# Side-chain substitutions in a nanobody against a Pseudomonas phage tail assembly chaperone

A leucine in a loop of the target, a phage tail assembly chaperone from Pseudomonas, is the landmark of this binding site, with acidic side chains and a tyrosine nearby. The binder is a 119-residue nanobody.

Target sequence: MSAVQLFYCLPSGQFYGSWLGDPEEDHNELSERGYIEVPSAPESTKYYWDAELQAFYLPPSAEDERKWRDELLPVYGALRDRHRDEIELGRGTTLTSAQYAELLALLQALRDWPQSELFPATEHRPVAPDWLAELTH

Starting nanobody: ELQLVESGGGLVQAGGSLTVSCAASGFTFSDNPMGWSRQAPGKERELVAAIDMDGITNYADTVKGRFTISRDNAKNTLYLQMNSLKPEDTAMYYCAKQSFEGGKRELYWGQGTQVTVSG

A model of the two together, with the target as the first chain:
């Protein structure tokens, strides 16, 4: 038996695995079950094959996008709470009125992110203003 | 805003070389597989080369050994080095990226850059 490295994806496109095998016998069996031969192995079985682009990719994940959003809400919420306390105490505020309005808009966009028609495409995440990154590092 | 802007096209003699590039913005370039497609007059668009997030490349048989795709993640730029050009390589060359807008996977294309091989 002449063993070669074979690589396959599930019919869904998800990477299935690789092994040493006989390409004629193993390919025919997997092909009958709808498995897709691919030219190489990606880093993990989380990858999917895009046949039109001829490349592996990681699909956007609703779970990961919710986690990303959930990690940011308390950070930015603390700044909102601080501003409210500063106003109620009659003190000078860390944020200007314009910055505070931007913070509130961001918090609302983050809360609404999972309901967006664009969710979970990461290119359409709510975007924080640059000044906010300075305060929250 | 998602943008792909191709450049570097031009007129070149058969047997010559040319590099086209694609400046990308509005997404995390290093997390995305990228590709080059081309469309000649009267023909369907065809994939030329692709490169994934880990740098693994794939080529159409018609360009293997002559074309090299590469990416510079620090500059958000995709390249296609084309050597040993033939008149059959004359086409509009497009940079391509996946888009998941609206929950459906589609390919997004730039405006293209014209490569013309004479001779």
């Amino acid at each position: 038996m002449s063993a070669v490295q074979l690589f396959y994806c599930l019919p869904s496109g998800q990477f299935y695995g690789s092994w040493l095998g006989d390409p004629e016998e193993d390919h025919n069996e997997l092909s009958e079950r709808g498995y897709i031969e691919v030219p190489s192995a990606p880093e993990s079985t989380k990858y999917y094959w895009d046949a039109e682009l001829q490349a592996f990719y990681l699909p956007p994940s609703a779970e990961d996008e919710r986690k990303w959003r959930d990690e940011l809400l308390p950070v930015y919420g603390a700044l909102r709470d601080r501003h409210r306390d500063e106003i109620e105490l009659g003190r000078g505020t860390t944020l200007t009125s314009a910055q505070y309005a931007e913070l509130l808009a961001l918090l609302q966009a983050l809360r609404d992110w999972p309901q967006s028609e664009l969710f979970p495409a990461t290119e359409h995440r709510p975007v924080a203003p640059d000044w906010l990154a300075e305060l929250t590092h | 805003e998602l943008q792909l802007v191709e450049s570097g096209g031009g007129l070149v003699q058969a047997g010559g070389s040319l590099t086209v590039s694609c400046a990308a913005s509005g997404f995390t370039f290093s997390d995305n597989p990228m590709g080059w497609s081309r469309q000649a007059p009267g023909k369907e668009r065809e994939l030329v080369a692709a490169i994934d997030m880990d740098g693994i490349t794939n080529y159409a048989d018609t360009v293997k050994g002559r074309f090299t795709i590469s990416r510079d993640n620090a500059k958000n730029t995709l390249y296609l080095q084309m050597n040993s050009l033939k008149p059959e390589d004359t086409a509009m060359y497009y940079c391509a990226k996946q888009s998941f807008e609206g929950g459906k996977r589609e390919l997004y294309w730039g405006q293209g850059t014209q490569v013309t091989v004479s001779g």

All structures and outcomes here are computed predictions, and none has been checked by experiment. Numbering runs sequentially along each chain and follows no antibody scheme. Residues belong to the binder unless labelled as the target's.

At the start, Pro33, Leu47 and Leu107 surround that leucine, target Leu53. Each mutant is built on the best design so far and compared with it.

1. With p.Arg105His, predicted binding suffers. Arg105, in CDR3, forms salt bridges with target Asp50 and Glu52, whereas the mutant cannot be placed reliably on the target. Histidine, shorter and mostly uncharged, is probably a poor partner for these carboxylates.

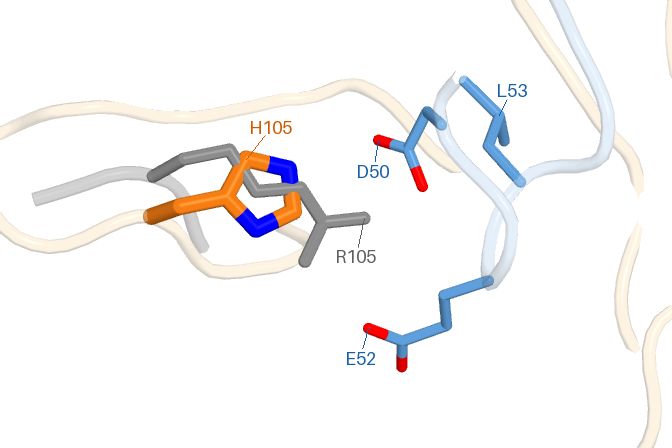
The p.Arg105His mutant laid onto the earlier pose near target Asp50, Glu52 and Leu53, with the old side chain gray, the new one orange and target residues blue. Only one of the repeated predictions is pictured each time, with dashes for its possible hydrogen bonds; the discussion ignores those that don't recur across predictions.

2. The binder carrying p.Ala96Val has a computed affinity about equal to that of the best design so far. Ala96, at the base of CDR3, only grazes target Leu53. Valine packs against it, but Leu107 loses its own contact with that leucine, so the effects may cancel. Alanine stays.

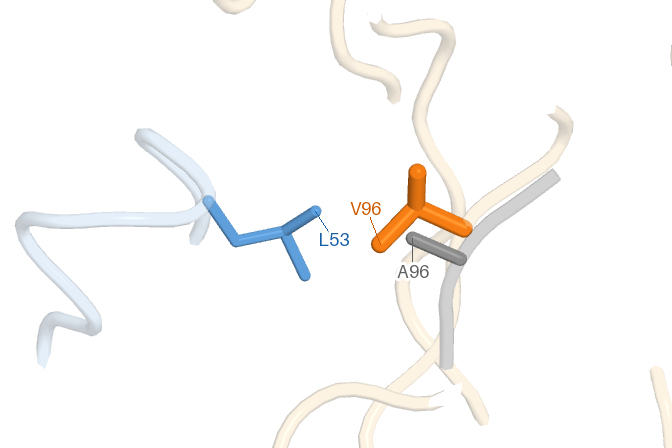
The p.Ala96Val substitution beside target Leu53.

3. Modelled binding strength for p.Pro33Leu seems lower than for the best design so far. Pro33, in CDR1, rests against target Leu53 and Tyr57. The mutant has no dependable binding geometry; the compact proline ring may fit a space that leucine cannot.

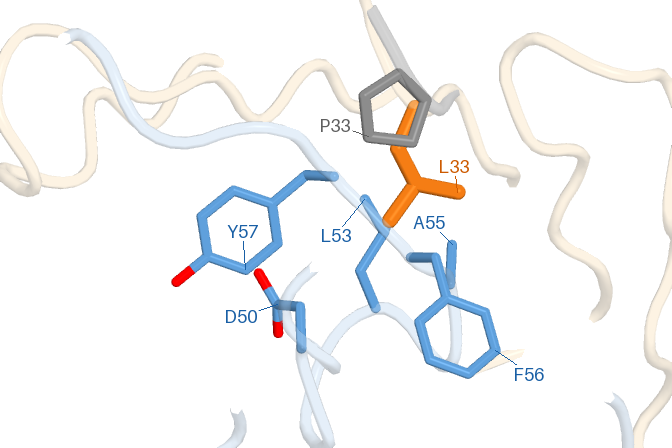
The p.Pro33Leu mutant on the earlier pose, with target Leu53, Ala55 and Tyr57.

4. The p.Asn58Tyr substitution greatly reduces predicted affinity. Asn58, in CDR2, hydrogen-bonds to the backbone of target Gln54. The mutant's placement is uncertain, but a bulky ring is unlikely to reproduce a bond made by a short amide.

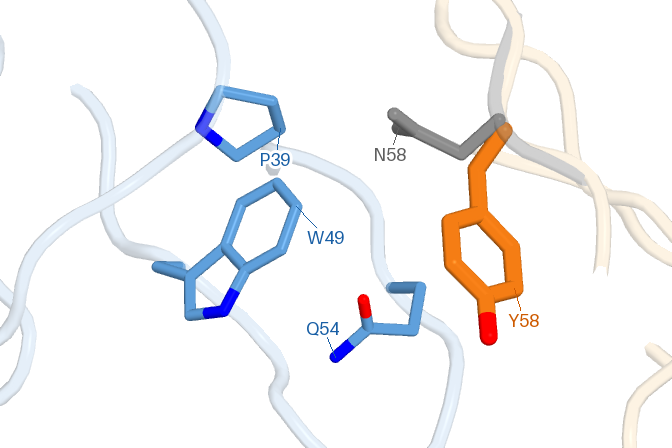
The p.Asn58Tyr mutant on the earlier pose, with target Pro39, Trp49 and Gln54.

5. The binder is altered by p.Gln98Asn, and its modelled grip stays much as it was. Gln98, in CDR3, hydrogen-bonds to target Asp50 and leans on target Tyr57. The shorter amide keeps the bond but loses the tyrosine, perhaps offset by new packing of Arg105 against target Asp50. The substitution is not retained.

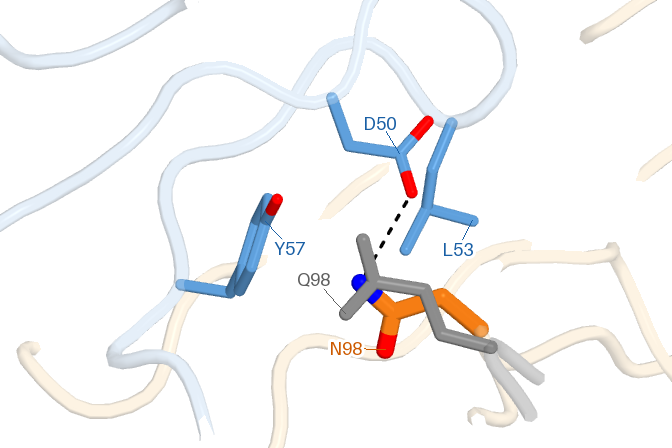
The p.Gln98Asn substitution among target Asp50, Leu53 and Tyr57.

6. With p.Asp54Glu, predicted binding is essentially unaffected. Asp54, in CDR2, lies against target Glu43, placing like charges close together. Glutamate preserves both the contact and the presumed repulsion, and aspartate remains.

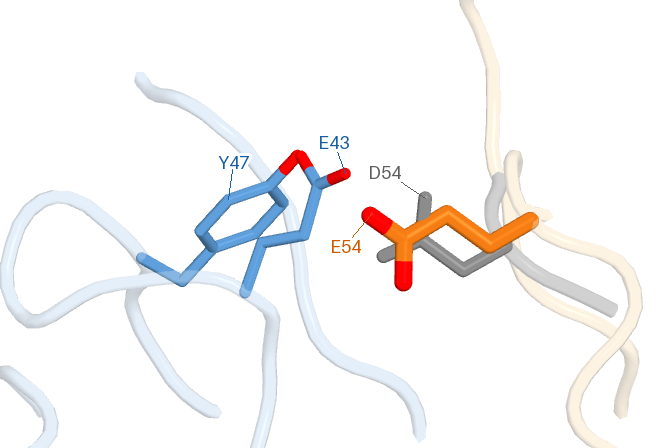
The p.Asp54Glu substitution near target Glu43 and Tyr47.

7. The binder carrying p.Gln98Leu has increased computed affinity relative to the best design so far. Leucine gives up the hydrogen bond to target Asp50 and packs against that residue, keeps the contact with target Tyr57 and also reaches target Leu53. Covering this largely nonpolar patch appears to be worth more than the polar bond. Leu98 is carried forward.

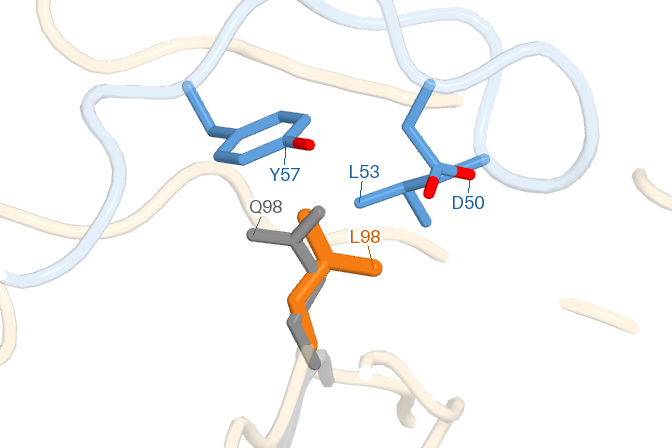
The p.Gln98Leu substitution among target Asp50, Leu53 and Tyr57.

8. Modelled binding strength for p.Gly35Ser seems level with the best design so far. In CDR1, serine turns a glancing contact with target Leu53 into packing, and Ala50 meets target Gln54. However, Leu47 leaves target Leu53, and Phe100 loses a backbone hydrogen bond to target Glu123. The trade looks even, and glycine stays.

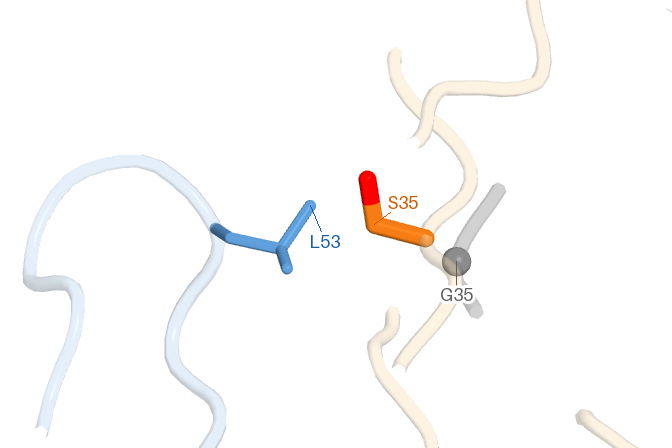
The p.Gly35Ser substitution beside target Leu53.

9. The p.Met53Phe substitution sharply reduces predicted affinity. Met53, in CDR2, touches target Tyr47 and Tyr57, while phenylalanine keeps only the former. New contacts of Pro33 with target Ala55 and Ile56 with target Ser40 do not compensate. A flexible chain probably follows this surface better than a rigid ring.

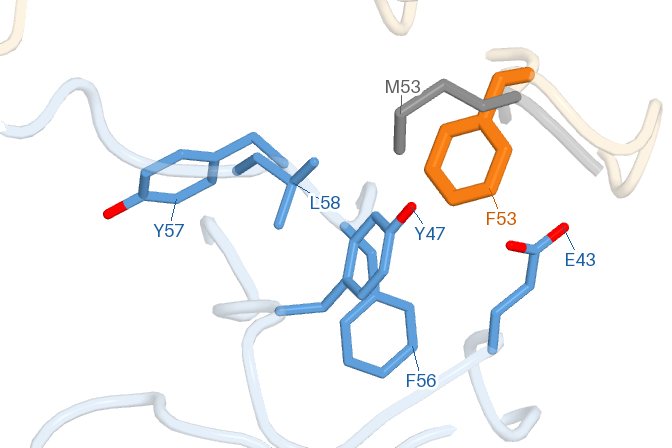
The p.Met53Phe substitution near target Tyr47, Tyr57 and Leu58.

10. The binder is altered by p.Leu107Tyr, which greatly loosens its modelled grip. Leu107, in CDR3, lies against target Glu52 and Leu53. Tyrosine exchanges the leucine contact for packing and a hydrogen bond with target Asp50. Arg105 gains target Tyr57 but loses its salt bridge to target Glu52, and Ser99 loses its hydrogen bond to target Glu123. The larger side chain seems to disturb its neighbours while giving up nonpolar contact.

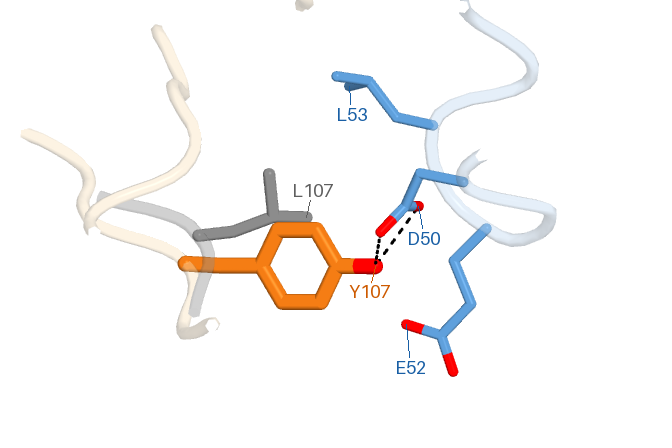
The p.Leu107Tyr substitution near target Asp50, Glu52 and Leu53.

11. With p.Gly26Ala/p.Arg105Asn, predicted binding suffers badly. Gly26, in CDR1, merely brushes target Glu123, while Arg105 pairs with target Asp50 and Glu52. No trustworthy complex emerges for the mutant. Loss of the positive charge is a plausible cause, consistent with mutant 1, though the two substitutions are not separated.

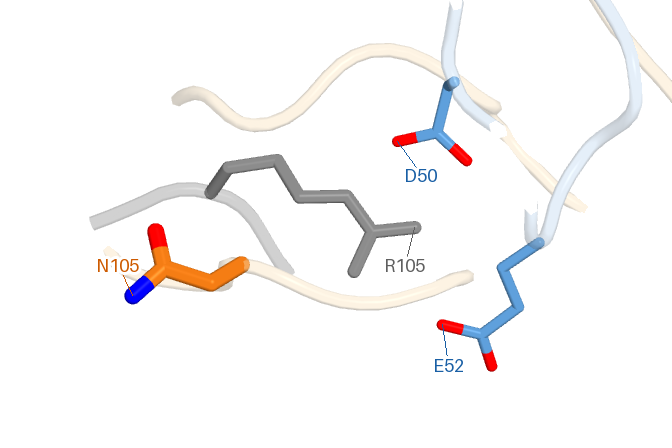
The p.Arg105Asn substitution on the earlier pose, with target Asp50 and Glu52.

12. The binder carrying p.Asn58Asp/p.Gly102Met has much lower computed affinity than the best design so far. Beforehand, Asn58 bonds to the backbone of target Gln54, and Gly102, in CDR3, skims target Glu117 and Leu118; the new contacts are uncertain. Aspartate lacks the amide's hydrogen-bond donor, and methionine restricts the backbone more than glycine. Either could be responsible.

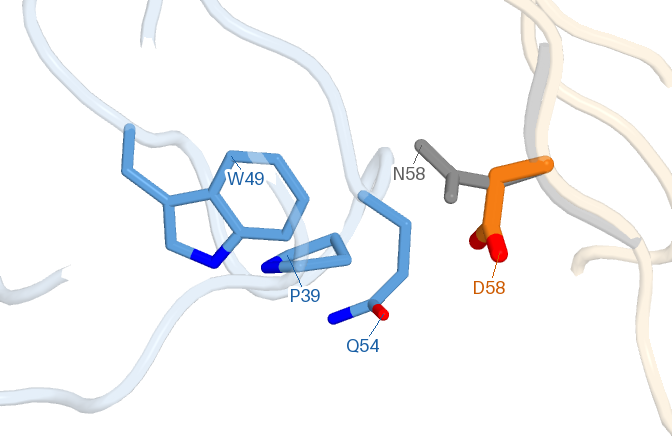
The p.Asn58Asp substitution on the earlier pose, with target Pro39, Trp49 and Gln54.

13. Modelled binding strength for p.Pro33Lys seems far lower than for the best design so far. Proline sits against target Leu53 and Tyr57, and replacing it again leaves the binder without a reliable position. Lysine probably shares leucine's difficulty in fitting and adds the cost of burying a charge.

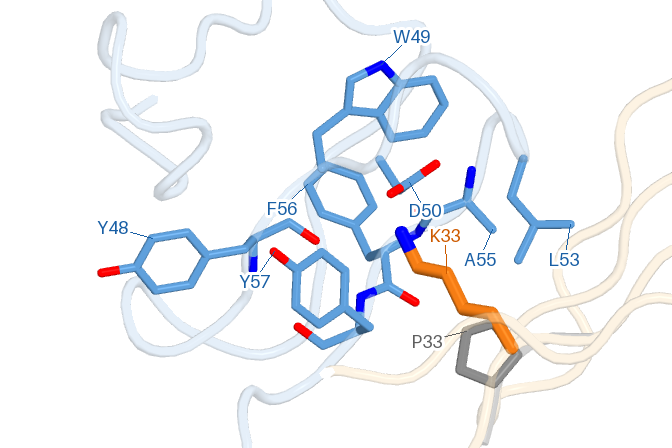
The p.Pro33Lys mutant on the earlier pose, with target Leu53, Ala55 and Tyr57.

14. The p.Gly26Ile substitution is roughly neutral for predicted affinity. Glycine hardly reaches target Glu123, and isoleucine makes no lasting contact, suggesting a peripheral position. Elsewhere, Pro33 trades target Leu53 for target Ala55, Met53 gains target Leu58, and Phe100 gains target Pro59, without net benefit. Glycine is kept.

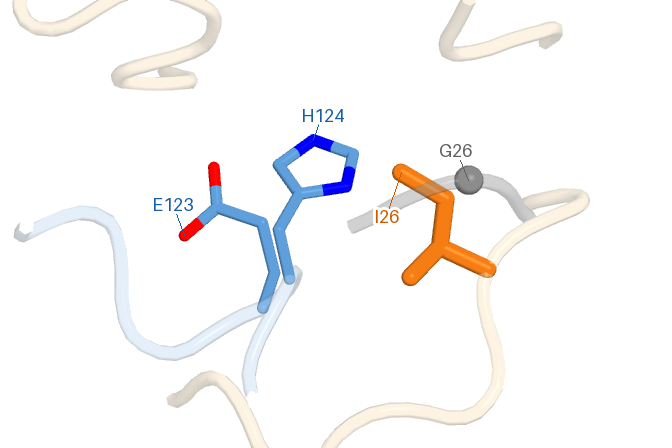
The p.Gly26Ile substitution near target Glu123 and His124, with the old binder laid onto the new pose.

15. The binder is altered by p.Gly103Tyr, which greatly tightens its modelled grip. Gly103, in CDR3, has no stable contact, whereas tyrosine packs against target Pro60 and Pro120. Backbone hydrogen bonds also appear between Phe100 and target His124 and between Gly102 and target Leu118. Aromatic rings pack well on proline, and this one may also steady the loop. Tyr103 is carried forward.

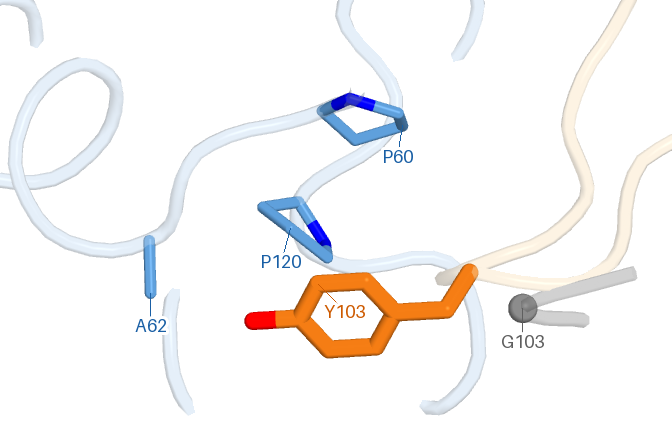
The p.Gly103Tyr substitution near target Pro60, Ala62 and Pro120.

16. With p.Ser99Arg/p.Glu106Ser, predicted binding improves. Both positions lie in CDR3. The hydrogen bond from Ser99 to target Glu123 gives way to a faint touch by arginine, and position 106 has no persistent contact before or after. Arg105 trades its salt bridge to target Glu52 for packing and a hydrogen bond with target Tyr57, and Tyr103 loses target Pro60. These contacts do not readily explain the gain. A more positive loop may suit the acidic site, but neither substitution can be credited alone. Both are carried forward.

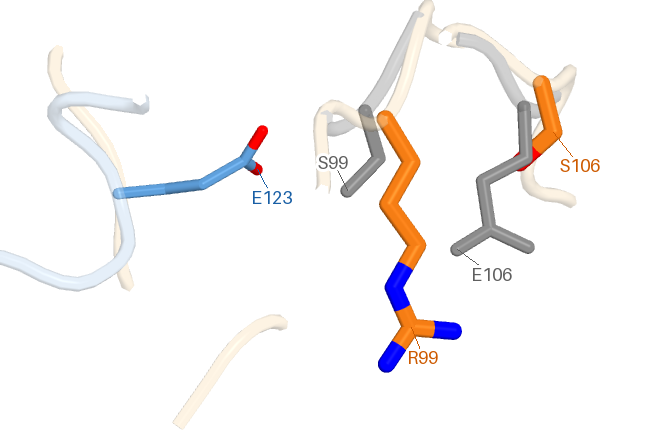
The p.Ser99Arg/p.Glu106Ser substitutions with target Glu123.

17. The binder carrying p.Gly35Gln/p.Arg105Ala has greatly decreased computed affinity relative to the best design so far. Gly35 lies just within reach of target Leu53, and Arg105 engages target Asp50 and Tyr57. The mutant's arrangement on the target is unresolved. Alanine cannot supply arginine's polar interactions and glutamine may crowd the leucine, so either or both could contribute.

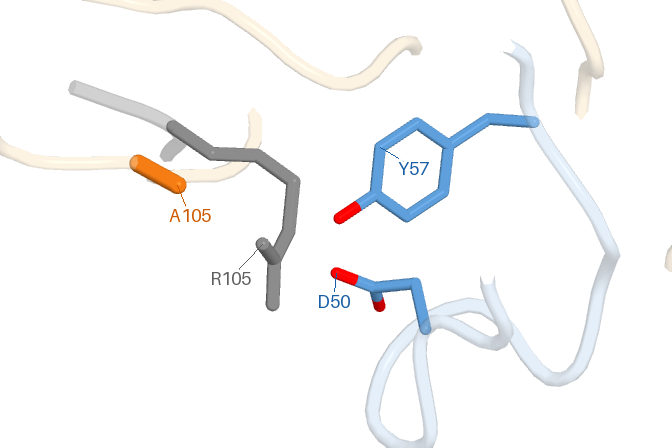
The p.Arg105Ala substitution on the earlier pose, with target Asp50 and Tyr57.

The best design overall is mutant 16, which carries p.Gln98Leu/p.Ser99Arg/p.Gly103Tyr/p.Glu106Ser. It is predicted to bind far better than the start, with a confidently modelled interface.

Final nanobody: ELQLVESGGGLVQAGGSLTVSCAASGFTFSDNPMGWSRQAPGKERELVAAIDMDGITNYADTVKGRFTISRDNAKNTLYLQMNSLKPEDTAMYYCAKLRFEGYKRSLYWGQGTQVTVSG

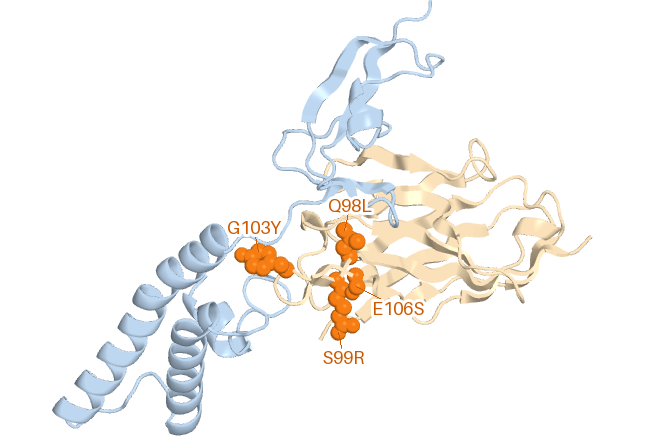
The final complex, with the target pale blue, the binder pale orange and side chains that differ from the start as orange spheres.

For this target, the predictions favor close nonpolar packing around target Leu53 and Tyr57, supplied by Pro33, Leu47, a flexible Met53, Leu98, Phe100 and Leu107. They also favor tyrosine at 103 against target Pro120, a short amide at 58 for the backbone of target Gln54, and arginine at 105 for target Asp50. Arg99 and Ser106 are favored as a pair. They disfavor longer side chains at 33, aromatic rings at 53, 58 or 107, and every tested mutant that replaces Arg105.